# Designing a minibinder against a Rap1a immunity protein domain

An aspartate brings a negative charge to the edge of a largely nonpolar, helical surface on this target, a Rap1a immunity protein domain-containing protein from Cohaesibacter. The starting design, a helical binder of 93 residues, lay across that surface.

Target sequence (possibly one domain of the protein): MLYAIALLFWLFHGEPSVAFEPKGFTGEKFLGACLSDDPLQQRACNDYFSAVIQSYKMGGGVVYVQTHARIEDEKERSRAIWEALQVCHGAAFNPKEAQSDVIKHLQQNPSMQRSSADLMIIVSLMEMFPCN

Starting binder: MSEEMQKAAQELFKAADEGTFDFDKMSPKAKELFKEFLRQLGLNPDEVIDKLRNEHGPMRLNMTFAFLLRAVRRNPKVQEKLLAAIEKLAKKQ

Predicted starting complex, target first:
């Protein structure tokens, strides 16, 4: 029984790959909801974006504490977590403006629309708020 | 013995990669593997799952867990924690 081979494939295959076709909620479906005139679709857009942002930061906080000492100040801790997650948005981060900018970024980059929506939102933020 | 842990790990990562991760729909072995992964990260799994579900809802619970799994590929410390969970559960079986 070669239990490690398939796991090594998943662990060391690298970045989330285009070789795995997403079957869930895609960037195209997210963008369609955000651009719709339907109020229910607009609400779904807003709720989904908020969920992605908060979930990424929350998961990132768990990862952050594996390698960093705890920062007591919540505001400073929050910024440090985002920076460790490769999103360097600065002090003036506005979630509503970020959502609007991500939507524009996805519209300008059609190749991103075929991938998982949650990942494409995060990649867009990383490209918009790069860390030097 | 470890074949079941391989299938459990594949189930978790496939769901995370496909954007269909749903903890409540995972197999019993996949659930146990993920809970042990949380323990290796220094968390109480039942407490964390209940708190995320009650305070944030199932969508954010599942997205948070998917992001944790995706972090394994880029964080050696997190990789070590997942491998420790797999080894521990494989030795029990």
């Amino acid at each position: 029984m070669l239990y490690a081979i398939a796991l090594l494939f998943w662990l060391f295959h690298g970045e989330p790959s285009v070789a795995f076709e997403p079957k869930g909620f895609t960037g195209e479906k997210f963008l369609g909801a955000c651009l719709s005139d339907d109020p229910l679709q607009q609400r779904a857009c807003n709720d989904y974006f908020s969920a992605v942002i908060q979930s990424y930061k929350m998961g990132g906080g768990v990862v952050y504490v594996q390698t960093h000492a705890r920062i007591e100040d919540e505001k400073e801790r929050s910024r440090a977590i985002w920076e460790a997650l490769q999103v360097c948005h600065g002090a003036a981060f506005n979630p509503k403006e970020a959502q609007s900018d991500v939507i524009k970024h996805l519209q300008q980059n059609p190749s991103m629309q075929r991938s998982s929506a949650d990942l494409m939102i995060i990649v867009s933020l990383m490209e918009m708020f790069p860390c030097n | 013995m470890s074949e079941e842990m391989q299938k459990a790990a594949q189930e978790l990562f496939k769901a995370a990669d496909e954007g269909t991760f749903d903890f409540d729909k995972m197999s019993p072995k996949a659930k146990e593997l993920f809970k042990e992964f949380l323990r290796q990260l220094g968390l109480n799994p039942d407490e964390v799952i209940d708190k995320l579900r009650n305070e944030h809802g199932p969508m954010r619970l599942n997205m948070t867990f998917a992001f944790l799994l995706r972090a394994v590929r880029r964080n050696p410390k997190v990789q070590e924690k997942l491998l420790a969970a797999i080894e521990k559960l494989a030795k029990k079986q």

The binder's fourth helix ran along target residues Y48 to V62, and its R70 formed a salt bridge with the aspartate, target D118. The first and fifth helices met the target's N-terminal helix.

All structures and binding outcomes here were computed, and none was measured. Each variant was made from the best design so far, called the baseline, and compared with it. Substitutions always refer to the binder.

## K14Y/L68Y

Binder K14 grazed target W10, while L68 rested against target G59 and V62. With both tyrosines in place, the binder was predicted to bind far worse, and the pair was dropped. No reliable complex emerged. A tyrosine may have been too large for the space over G59, but either substitution could have been responsible.

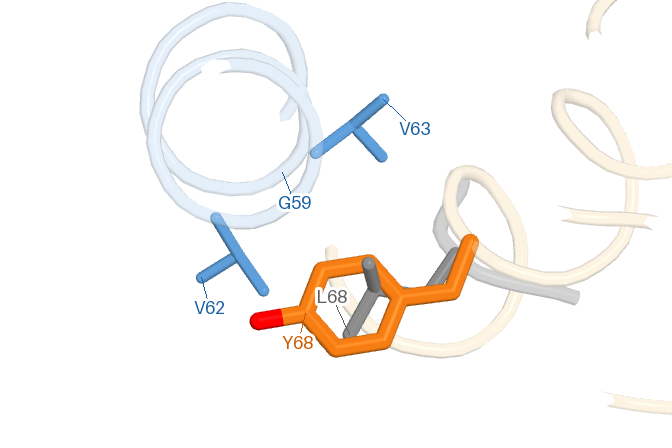
L68Y beside target G59, V62 and V63, with the old side chain gray, the new one orange and target residues blue. In every panel, a dashed line is a polar contact in that particular model; the description keeps to bonds found in a majority of the models.

## L43H

L43, in a binder loop, lay against target V62. Predicted binding was greatly diminished by histidine, so leucine stayed. H43 still touched V62 and hydrogen-bonded to its backbone, but binder L41 lost its packing there. The new bond probably could not repay the disruption of a nonpolar cluster around the valine.

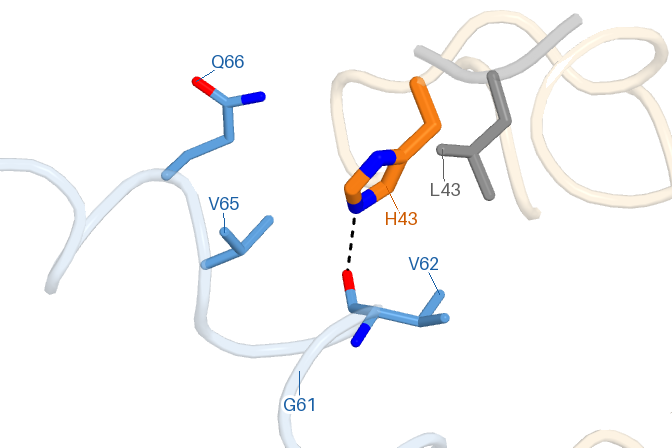
L43H with target G61, V62, V65 and Q66.

## M63H/R70H

Binder M63 nestled among target Y48, A51, V52 and S55, and R70 paired with target D118. Computed affinity decreased relative to the baseline, which was retained. H63 hydrogen-bonded to D118 but left A51 and S55, while H70 lay against target L119 without a salt bridge. Weaker nonpolar packing, the missing charge pair or both could explain the decline.

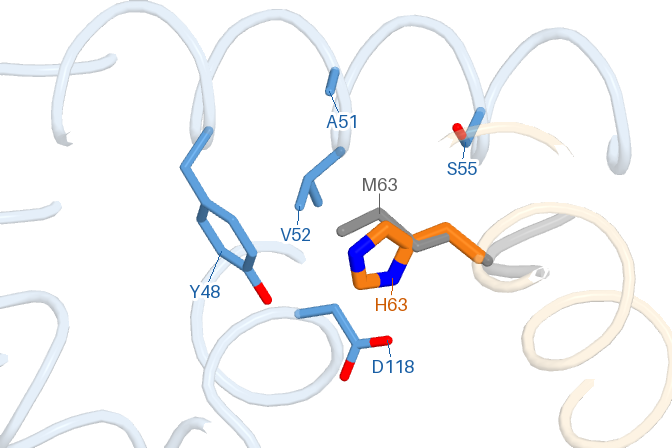
M63H with target Y48, A51, V52, S55 and D118.

## E3S/F13L

Binder E3 had no stable partner on the target, whereas F13 contacted target W10 and L11. With these substitutions, the binder was expected to bind better, and it became the baseline. S3 remained out of contact, but L13 and binder Q79 both now met target F12. The smaller leucine may have let the helices settle differently, although its effect was not separated from that of E3S.

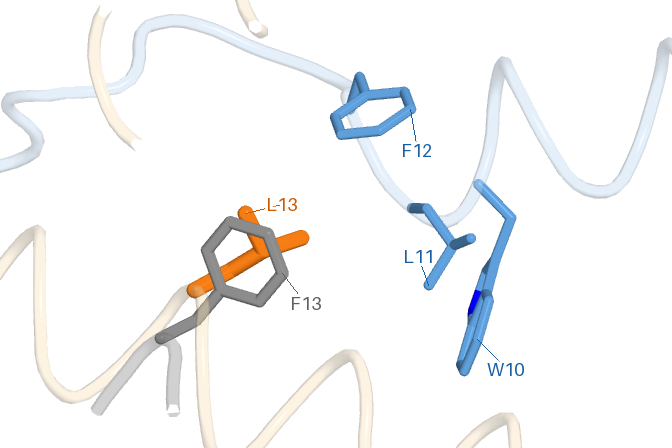
F13L with target W10, L11 and F12.

## R73F

Binder R73 brushed target L11, F12, H13 and P16. Phenylalanine sharply diminished predicted binding and was not kept. The complex could no longer be modelled with confidence. Such light contacts did not explain so large a loss, though a rigid ring may have fitted poorly where a flexible polar chain could turn toward water.

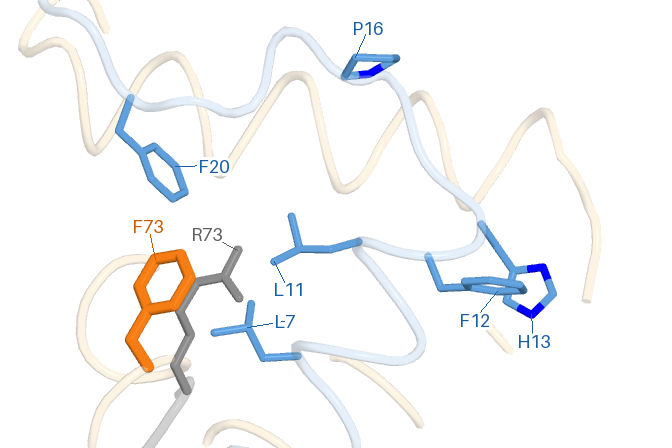
R73F with target L7, L11, F12, H13, P16 and F20.

## N75M/K81R

Binder N75, in a loop, made only glancing contact with target V63, as did K81 with target Q66. Predicted affinity fell far below the baseline, and the variant was discarded. No dependable binding arrangement was found. Asparagine often stabilizes turns between helices, so the binder's own shape may have suffered, but neither substitution was tested alone.

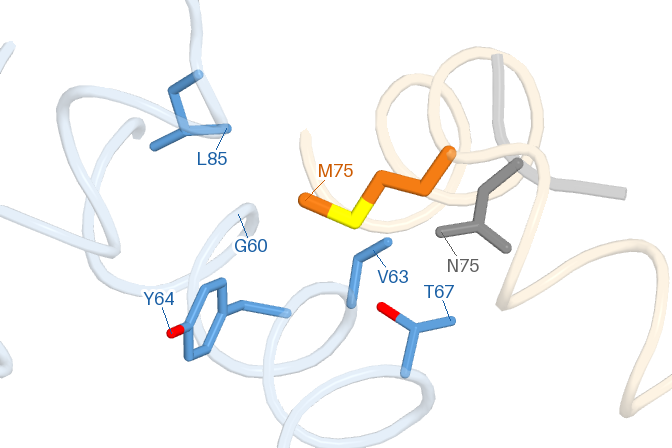
N75M, with the variant laid onto the earlier design's pose, near target G60, V63, Y64, T67 and L85.

## Q79W

Binder Q79 leaned on target F12. With tryptophan in place, the binder was predicted to bind about as well, and the baseline stood. W79 found no lasting contact, and binder V72 and L82 lost theirs with F12. Binder Q6 also left target L7, while F67 reached target V63. The larger ring apparently rearranged contacts without a net benefit.

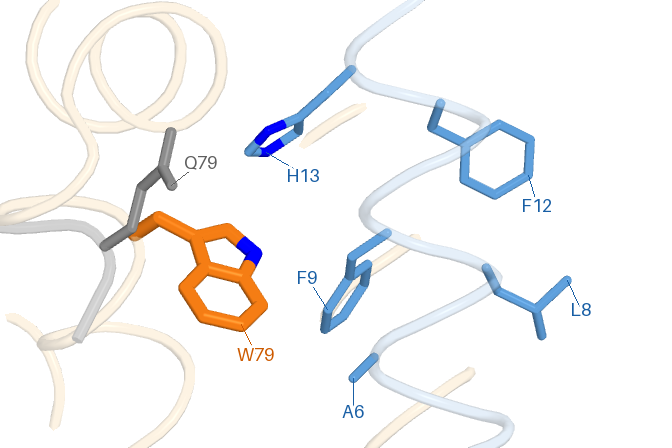
Q79W with target A6, L8, F9, F12 and H13.

## K14Q/A71F

Binder K14 had no persistent contact in this baseline, and A71 only just reached target V63. Modelled binding was enhanced, and both substitutions were carried forward. Q14 made no consistent contact in this model, whereas F71 packed against target Y56, G59, G60, V63 and L85.

Glycines have no side chain and can leave a hollow on a helix, which a flat ring can cover. Filling that space was the likeliest source of the gain, though a contribution from K14Q could not be excluded.

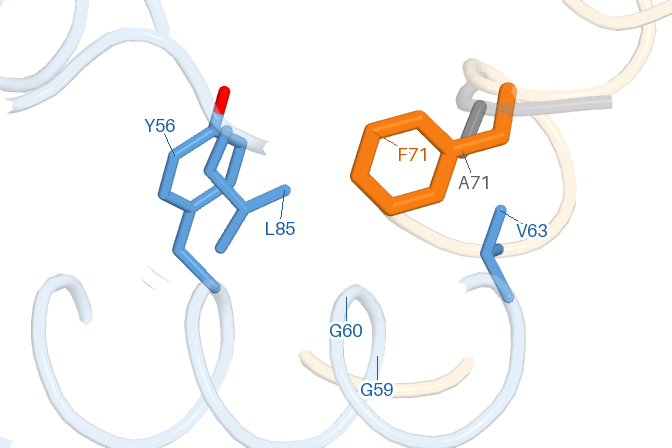
A71F with target Y56, G59, G60, V63 and L85.

## R60K

Binder R60 packed against target A51 and Q54 and hydrogen-bonded to Q54 and S55. Computed affinity with lysine roughly matched the baseline, so arginine remained. K60 kept the A51 contact, the bond to Q54 and a backbone-mediated bond with S55. Either long, positive side chain seemed able to serve here.

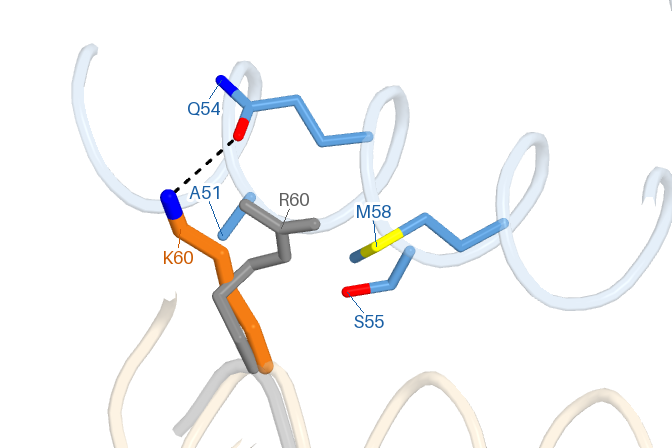
R60K with target A51, Q54, S55 and M58.

## Q6H/R73Y

Binder Q6 lay on target L7, and R73 now hydrogen-bonded to the backbone of target L11. With this pair, the binder was expected to bind much more weakly, and it was set aside. H6 scarcely reached L7, and Y73 traded the hydrogen bond for packing on target F12. The result echoed R73F and suggested that rings suited position 73 poorly, although Q6H may have shared the blame.

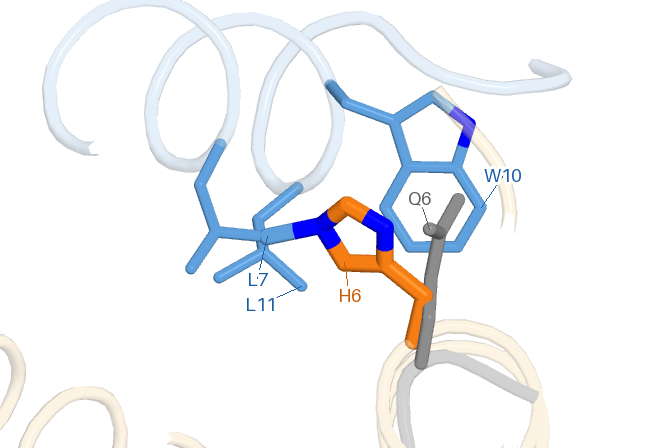
Q6H with target L7, W10 and L11.

## M63L

Binder M63 still occupied the patch formed by target Y48, A51, V52 and S55. Leucine enhanced predicted binding and entered the baseline. L63 kept Y48, A51 and V52 as neighbors and touched target D118 instead of S55. Because it was made alone, this substitution could be credited with the gain. Leucine is similarly nonpolar but less flexible than methionine, so it may have fitted more snugly with less loss of motion.

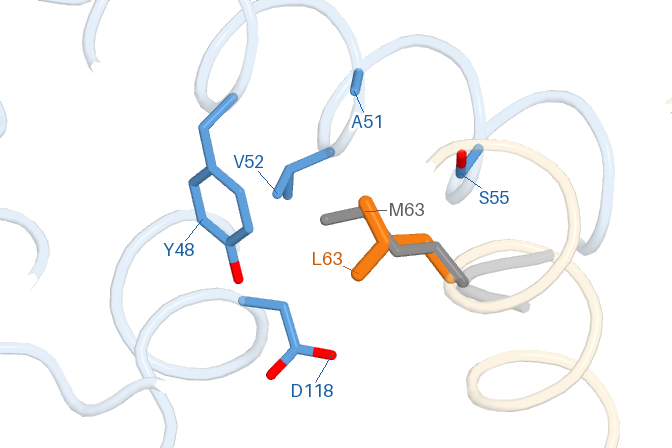
M63L with target Y48, A51, V52, S55 and D118.

## F67A/R73V

Binder F67 spanned target V52, S55, Y56, D118 and I122, while R73 skimmed target L11. Predicted affinity dropped steeply relative to the baseline, and neither substitution was adopted. A67 reached only Y56, V73 had no regular partner, and binder E18 lost its backbone hydrogen bond to target K23. Removing the ring probably left a central cavity, though R73V may also have mattered.

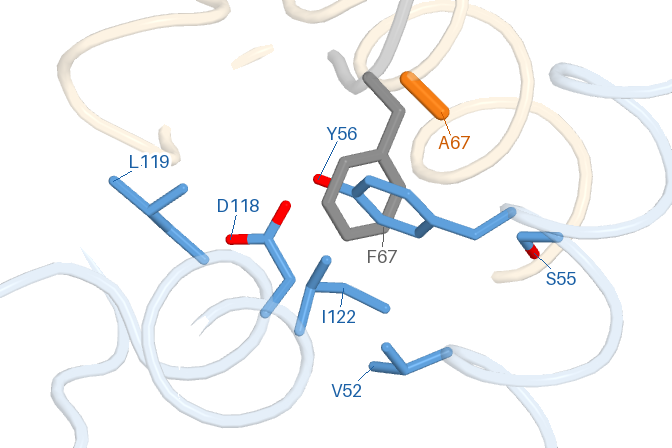
F67A with target V52, S55, Y56, D118, L119 and I122.

## Q79Y/K91V

Binder Q79 contacted target F12, and K91 had no steady role at the interface. With both replaced, the binder was predicted to bind about equally well, leaving the baseline unchanged. Y79 spread across target L8, L11 and F12, while V91 stayed clear. As with tryptophan, a ring at position 79 brought no evident advantage, even though this one added contacts.

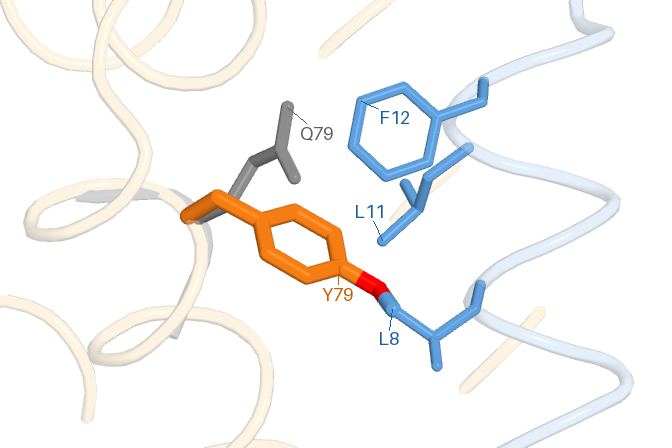
Q79Y with target L8, L11 and F12.

## Q10N/Q40Y

Binder Q10 and Q40 lightly touched target L11 and Q66, respectively. Computed binding was severely diminished, and the pair was abandoned. The binder shifted, bringing Y40 onto target A4 and N10 near target G14 and E15. Binder L41 and L43 came off target V62, and L68 came off target G59. That lost packing probably outweighed the new contacts, but which substitution drove the shift was unclear.

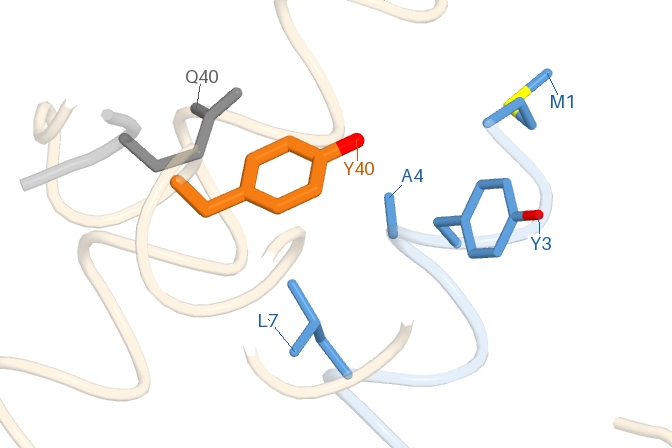
Q40Y with target M1, Y3, A4 and L7.

## L63K

Binder L63 sat against target Y48, A51, V52 and D118. With lysine, expected affinity was far lower than the baseline's, so leucine was retained. K63 formed a salt bridge with D118 and a hydrogen bond to Y48, yet lost A51 and V52. Those polar bonds likely failed to offset the lost packing and the cost of drawing a charge out of water.

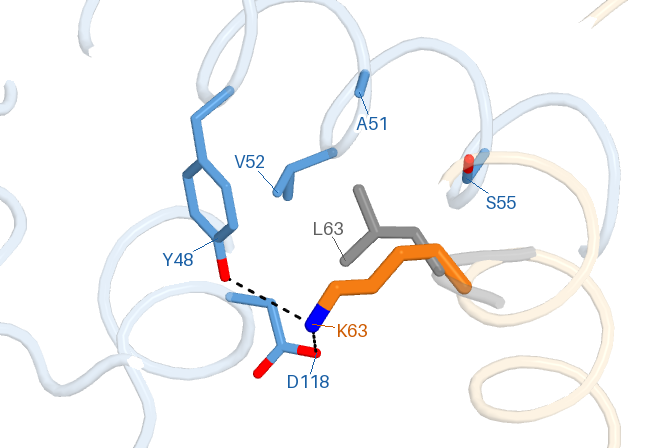
L63K with target Y48, A51, V52, S55 and D118.

## R73Q

Binder R73 made marginal contact with target L11. With glutamine in place, the binder was predicted to bind much as before, and the baseline was kept. Q73 grazed the same leucine. Arginine's charge therefore appeared dispensable, and a flexible polar side chain seemed sufficient.

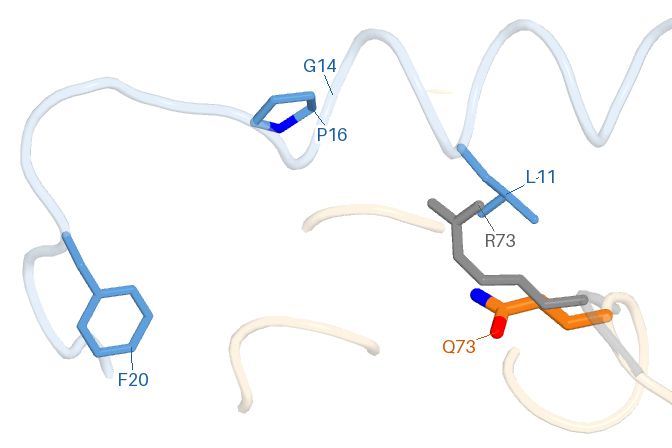
R73Q with target L11, G14, P16 and F20.

## L63F/R70V

Binder L63 covered target Y48, A51, V52 and D118. R70 hydrogen-bonded to target S116, paired with D118 and lay along L119. Predicted binding was greatly diminished, and the variant was not taken forward. F63 kept leucine's neighbors and added target S55, but V70 retained only a slight touch on L119. Binder T64 lost its bond to S55, F67 left D118, and E18 lost its backbone bond to target K23. Loss of arginine's polar network and crowding by the new ring were both plausible causes.

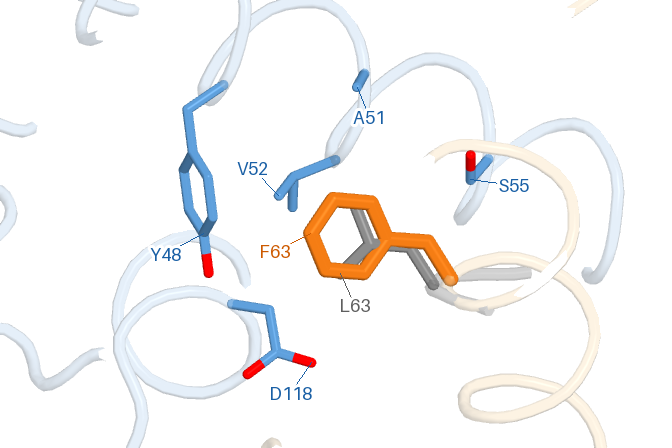
L63F with target Y48, A51, V52, S55 and D118.

## The resulting design

The best design overall was E3S/F13L/K14Q/M63L/A71F. Its interface was modelled confidently, and it was predicted to bind far better than the starting binder.

Final binder: MSSEMQKAAQELLQAADEGTFDFDKMSPKAKELFKEFLRQLGLNPDEVIDKLRNEHGPMRLNLTFAFLLRFVRRNPKVQEKLLAAIEKLAKKQ

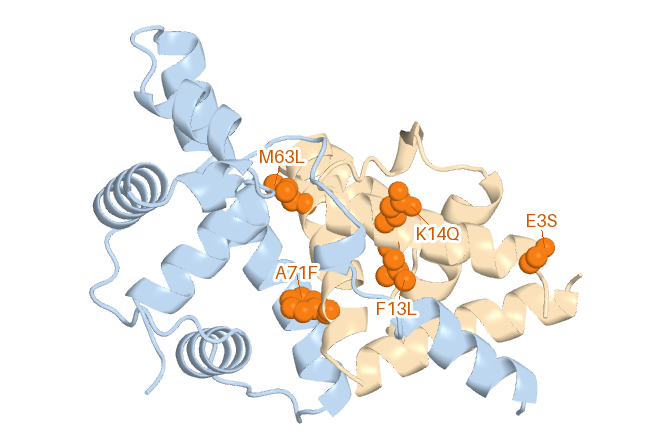
The final complex, with the target pale blue, the binder pale orange and side chains that differ from the start shown as orange spheres.

## What the target wants from a binder

The predictions favored a nonpolar face on the binder's fourth helix, with leucine at 63 against target Y48, A51 and V52. The best design also placed phenylalanine at 67 between target V52, Y56 and I122, and another at 71 over target G59 and G60, although neither ring was tested in isolation. Binder leucines 41, 43 and 68 enclosed target V62. Leucine at 13 arrived with a predicted gain, but only alongside E3S.

Around this core, the models favored polar side chains: arginine at 70 for target S116 and D118, arginine or lysine at 60 for target Q54, and arginine or glutamine at 73. Position 79 tolerated aromatic rings without profiting from them.

The predictions argued against histidine at 43, lysine at 63 and phenylalanine at 73. With less certainty, because the substitutions came in pairs, they also discouraged shrinking F67, replacing R70 and putting tyrosine at 68. New hydrogen bonds and salt bridges did not compensate when nonpolar packing was lost.